# Tuning a nanobody against a bacterial response regulator

The target comes from an alphaproteobacterial response regulator with CheY-like receiver, AAA-type ATPase and DNA-binding domains.

Target sequence: MSDGVVLIVEDETMILLDLESALEEAGFQVVGVRNAAEALAAFDPDPTRFKAVLTDIRLGPGQSGWEIARHLRRSNSTIPVVYMSGDSAVHWGAEGVPNSIMITKPFFLPQIITAVSQLLNARQAPETHI

Starting nanobody: EVQLVESGGGLVQPGGSLTLSCAASGFTSDINITAWYRQAPGKKRELVAGIDSGGKTHYDDSVKGRFTISRDNAKNSVYLQMNSLRAEDTAVYYCARFELRGGIWEPPVWGQGTLVTVSS

The site spans a helical stretch of the target, A89 to E95, and a strand, I101 to T104, with Q111 nearby. The nanobody covers the helix with its framework and binding loops (CDRs), while CDR3 also reaches the strand.

All structures and binding effects here are computed, not measured. Numbering runs sequentially along each chain, and residues belong to the nanobody unless marked as the target's. Each variant is made from the baseline, the best design so far.

## E to D at position 106

E106 in CDR3 only grazes target W92. Predicted affinity falls with aspartate, and the baseline stays. No reliable pose emerges, and the original contact is too faint to explain why a shorter acid matters.

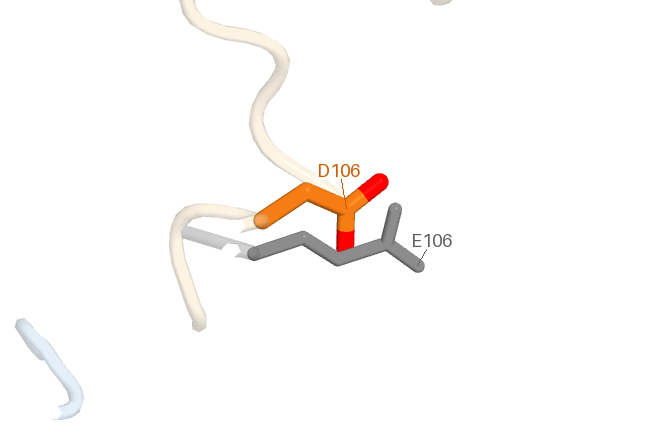
E to D at position 106, old side chain gray and new orange, with no target residue (blue elsewhere) close enough to draw. In every panel, a dashed line is a polar contact in that particular model; some don't hold up in repeat predictions, and the text doesn't count them.

## A to L at position 35, F to M at 98, G to K at 102

A35 rests on target V90, F98 covers target A89, W92 and G93, and the G102 backbone hydrogen-bonds to target Q111. With all three replaced, predicted affinity falls sharply and the binding geometry becomes uncertain. Crowding by leucine or loss of the aromatic ring could contribute, but neither is isolated.

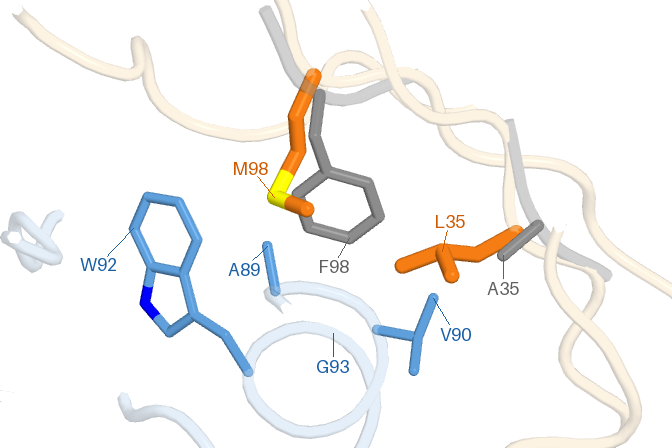
F to M at 98 and A to L at 35, overlaid on the earlier pose with target A89, V90, W92 and G93.

## F to W at position 98

Here F98 alone changes, putting a larger ring against target A89, W92 and G93. The result is a steep fall in predicted affinity, with no dependable pose. The space against the helix may be too tight for tryptophan.

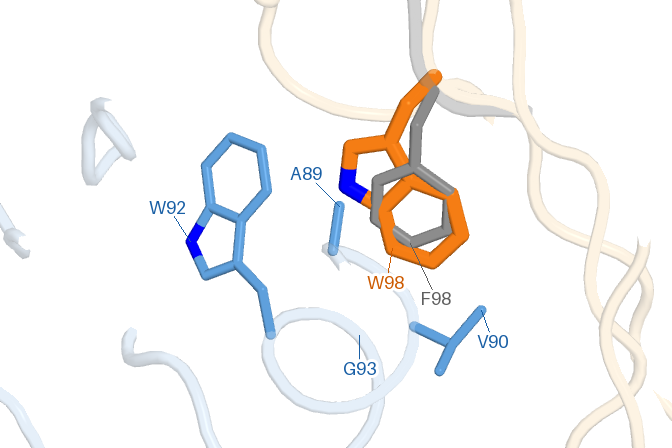
F to W at 98, overlaid on the earlier pose with target A89, V90, W92 and G93.

## G to P at position 102

Proline replaces the glycine whose backbone bonds to target Q111. Predicted affinity falls a long way, and the nanobody cannot be placed confidently. Proline restricts the backbone and lacks an amide hydrogen, either of which could upset this part of CDR3.

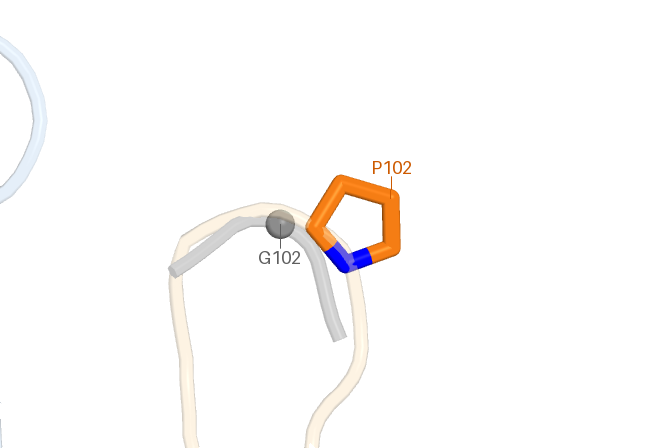
G to P at 102, overlaid on the earlier pose, with no target residue near enough to show.

## G to T at position 103

G103 lightly brushes target I103, T104 and Q111. With threonine, predicted affinity rises, and this variant becomes the baseline.

T103 makes a backbone-to-backbone hydrogen bond with target T104, nestles against target T104, F107 and Q111, and hydrogen-bonds to that glutamine. Beta-branched residues favor extended backbones, so threonine probably helps the loop pair with the strand while filling space that glycine leaves empty. The gain comes despite a lost salt bridge between K44 and target E95.

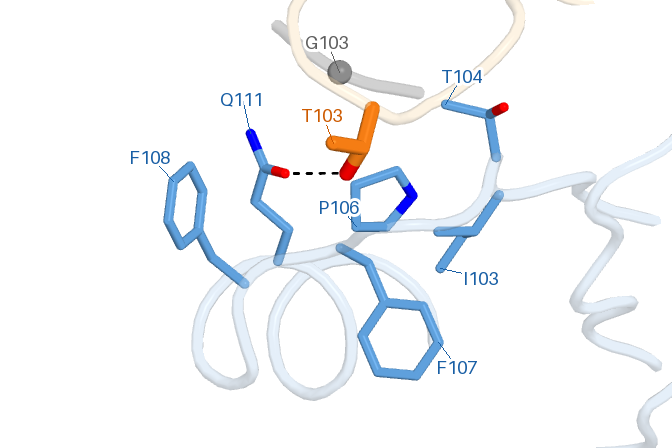
G to T at 103, with target I103, T104, F107 and Q111.

## G to T at position 50, H to L at 58, P to N at 108

In CDR2, G50 skims target V90 and H58 leans on it, while P108 in CDR3 sits against target W92. Together, these changes make predicted affinity fall heavily. Without a trustworthy pose, crowding near the valine cannot be told apart from loss of the proline's support.

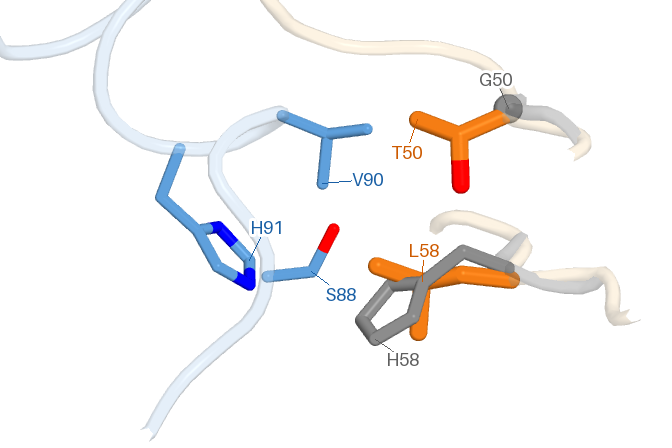
H to L at 58 and G to T at 50, overlaid on the earlier pose with target S88, V90 and H91.

## I to A at position 33, H to E at 58, I to L at 104

I33 in CDR1 contacts target A89, H58 meets target V90, and I104 lies against target I103. Predicted affinity rises, so all three changes join the baseline.

E58 keeps the contact with target V90 and adds packing and a hydrogen bond to target H91, a natural partner for a carboxylate. A33 and L104 make only glancing contact, but L47 now reaches target H91 and F98 reaches target V90. A closer fit around the helix is a plausible reason, though no single change can take the credit.

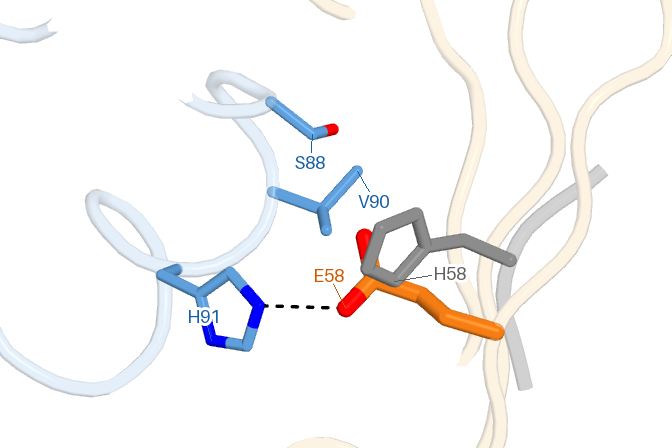
H to E at 58, with target S88, V90 and H91.

## E to L at position 58, F to K at 98, W to S at 105

E58 bonds to target H91, and F98 covers the helix. W105 lies against target A89, W92 and M102, pairing with that methionine's backbone. Predicted affinity falls drastically, and no convincing pose remains. Trading two aromatic rings for a charge and a small polar group likely strips away central packing.

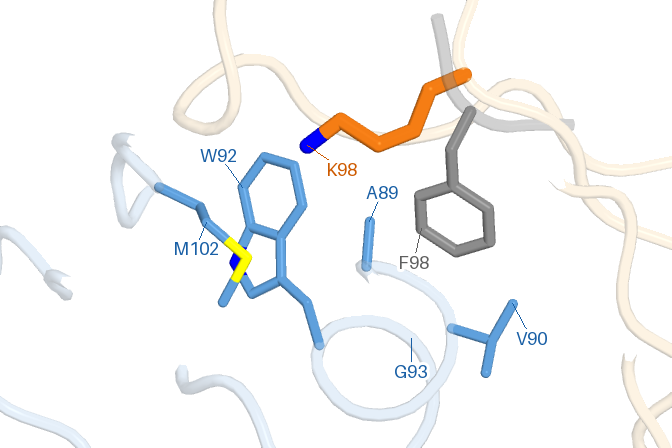
F to K at 98, overlaid on the earlier pose with target A89, V90, W92, G93 and M102.

## T to V at position 103

T103 touches target T104, F107 and Q111, and valine swaps its hydroxyl for a methyl. Predicted affinity holds about level, and the baseline keeps threonine.

V103 retains the packing and the backbone bond to target T104, adds contact with target I103, and loses the hydrogen bond to target Q111. Shape and backbone pairing appear to matter more than the hydroxyl.

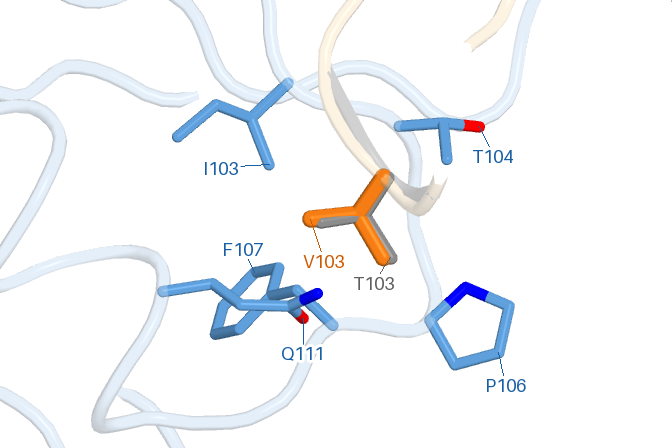
T to V at 103, with target I103, T104, F107 and Q111.

## L to I at position 100

L100 rests against target T104. Moving the side chain's branch point makes predicted affinity fall. I100 touches the same residue, so the contacts leave this loss unexplained.

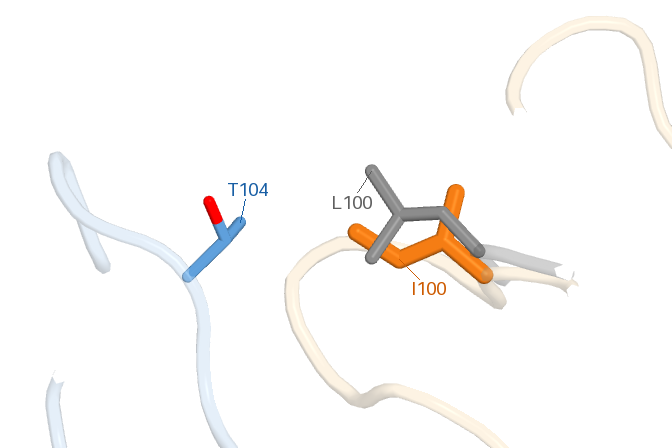
L to I at 100, with target T104.

## W to F at position 105

W105 spreads across target A89, W92 and M102. With the smaller ring, predicted affinity falls. F105 keeps those partners and the backbone bond, even adding target T104, while L104 settles against target I101. Tryptophan's broader surface may fill the space better, though the contacts show no obvious loss.

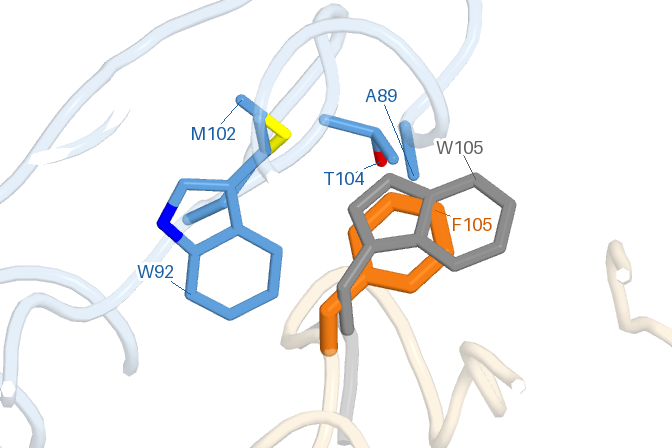
W to F at 105, with target A89, W92, M102 and T104.

## P to Y at position 108

P108 sets its ring against target W92. Tyrosine brings a large fall in predicted affinity. The nanobody adopts another pose, in which Y108 has no consistent target contact. Proline's compact ring may both fit the tryptophan and hold CDR3 in shape.

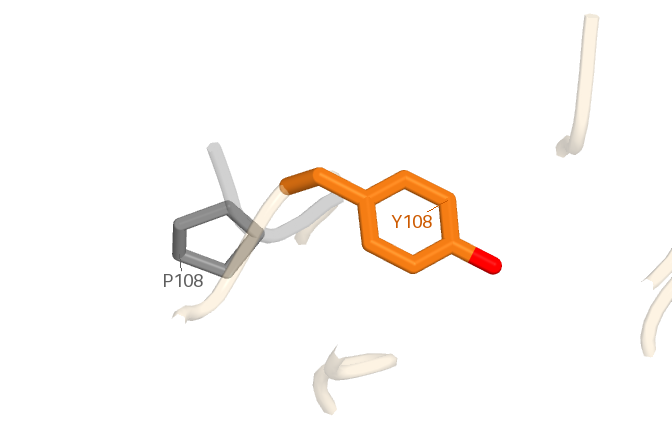
P to Y at 108, with the old nanobody overlaid on the new pose and no target residue near enough to show.

## P to Y at position 107

The neighboring P107 only just reaches target W92. Predicted affinity falls when it becomes tyrosine, even though Y107 makes fuller contact with that tryptophan. Losing proline's backbone restraint may cost more than the packing returns.

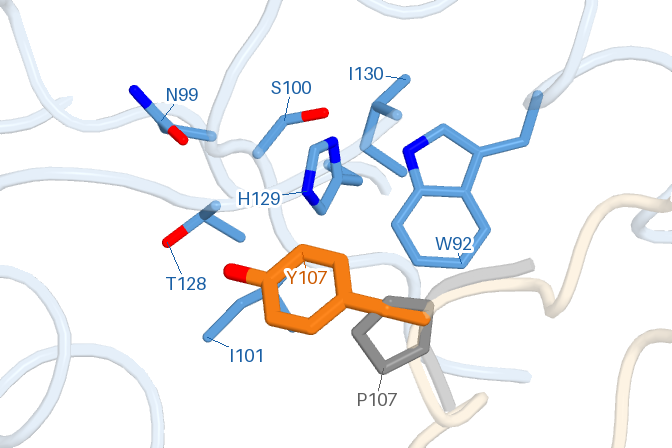
P to Y at 107, with target residues including W92, N99, S100 and I101.

## T to L at position 103, L to W at 104, W to Y at 105

T103 and W105 pair with the target strand, while L104 between them skims target I101 to I103. Predicted affinity falls far below the baseline.

The backbone pairing survives, and W104 gains packing against target I101, I103, T114, A115 and Q118. However, L103 loses contact with target F107 and the hydrogen bond to target Q111, and Y105 offers a smaller ring. Those costs may outweigh the wider footprint.

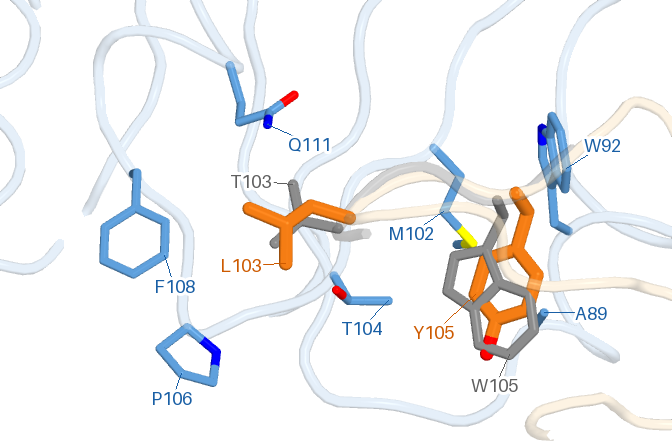
T to L at 103 and W to Y at 105, with target A89, W92, M102, T104 and Q111.

## E to Q at position 58, F to L at 98, G to D at 102

E58 engages target V90 and H91, F98 lies on the helix, and G102 now barely meets target Q111. A severe fall in predicted affinity follows, with no clear pose. Neutralizing the acid, removing the ring and restricting the loop could each play a part.

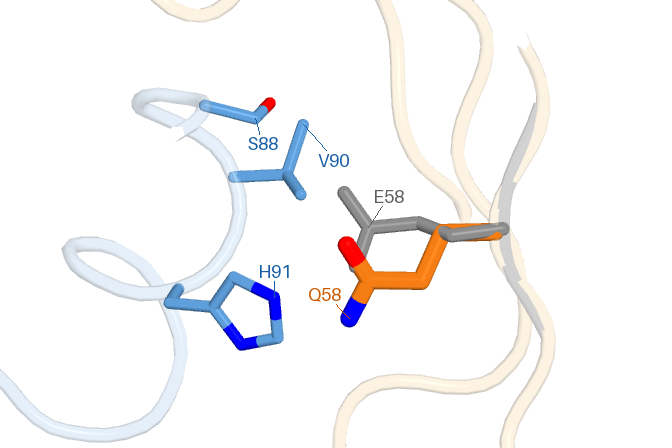
E to Q at 58, overlaid on the earlier pose with target S88, V90 and H91.

## P to L at position 108

Leucine offers another nonpolar side chain where P108 meets target W92. Predicted affinity falls sharply. As with tyrosine, the pose shifts and the new residue finds no lasting contact, suggesting that hydrophobicity cannot replace proline's geometry.

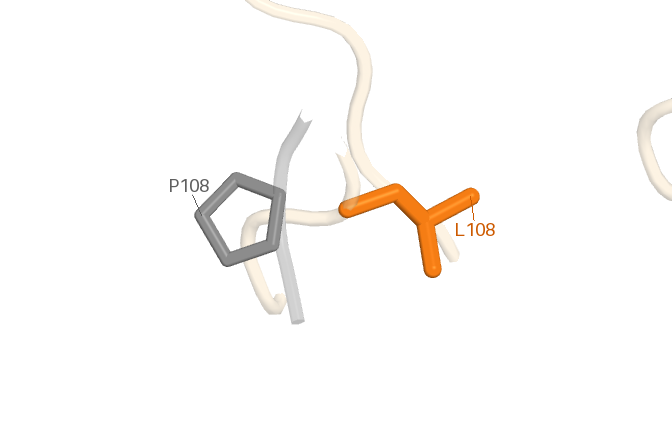
P to L at 108, with the old nanobody overlaid on the new pose and no target residue close enough to draw.

## A to I at position 33, T to G at 103, L to I at 104

These changes restore three starting residues. A33 and L104 touch the target lightly, whereas T103 fits against target T104, F107 and Q111. Predicted affinity falls steeply.

G103 keeps the backbone bond to target T104 but loses the packing. G102 regains its bond to target Q111, yet L47 and E58 no longer pack against target H91, nor E58 against target V90. The fit seems to loosen at both strand and helix.

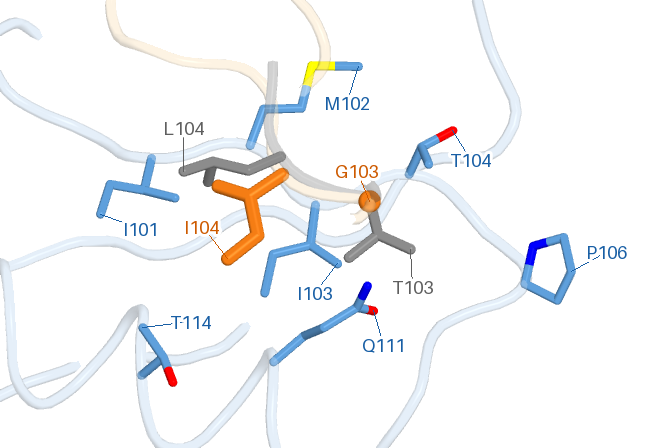
T to G at 103 and L to I at 104, with target I101 to T104, Q111 and T114.

## What this target wants

The best design carries I to A at position 33, H to E at 58, G to T at 103 and I to L at 104. Its predicted affinity is far above the starting nanobody's, and its interface is modelled with confidence.

Final nanobody: EVQLVESGGGLVQPGGSLTLSCAASGFTSDINATAWYRQAPGKKRELVAGIDSGGKTEYDDSVKGRFTISRDNAKNSVYLQMNSLRAEDTAVYYCARFELRGTLWEPPVWGQGTLVTVSS

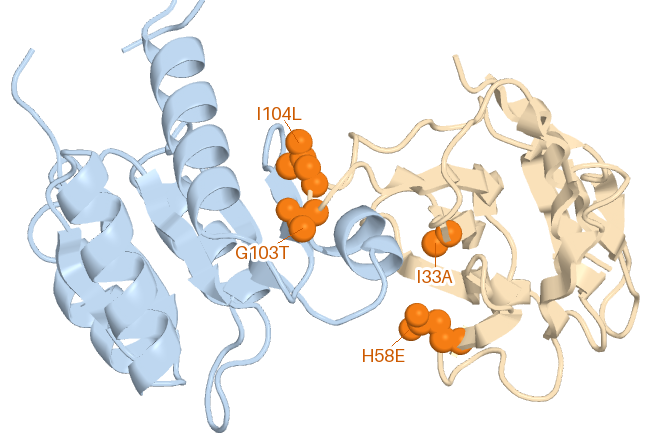
The final complex, target pale blue and nanobody pale orange, with side chains that differ from the start as orange spheres.

At the target helix, the predictions favor close, largely nonpolar packing from A35, Y37, L47, F98 and W110. Y37 also hydrogen-bonds to the backbone of target V90, and K44 forms a salt bridge with target E95, though it sits near the like-charged target R70. Glutamate at 58 supplies a partner for target H91, with a benefit seen only alongside A33 and L104.

Along the target strand, they favor backbone pairing through a small beta-branched residue at 103, threonine or valine, and a full-sized tryptophan at 105. Leucine at 100, glutamate at 106 and prolines at 107 and 108 are preferred to the replacements tried.

The predictions argue against a larger ring at 98, proline at 102, a smaller ring at 105 and bulky residues at 108. Extra contacts do not reliably raise predicted affinity here, and preserving the shape of CDR3 appears to count for more.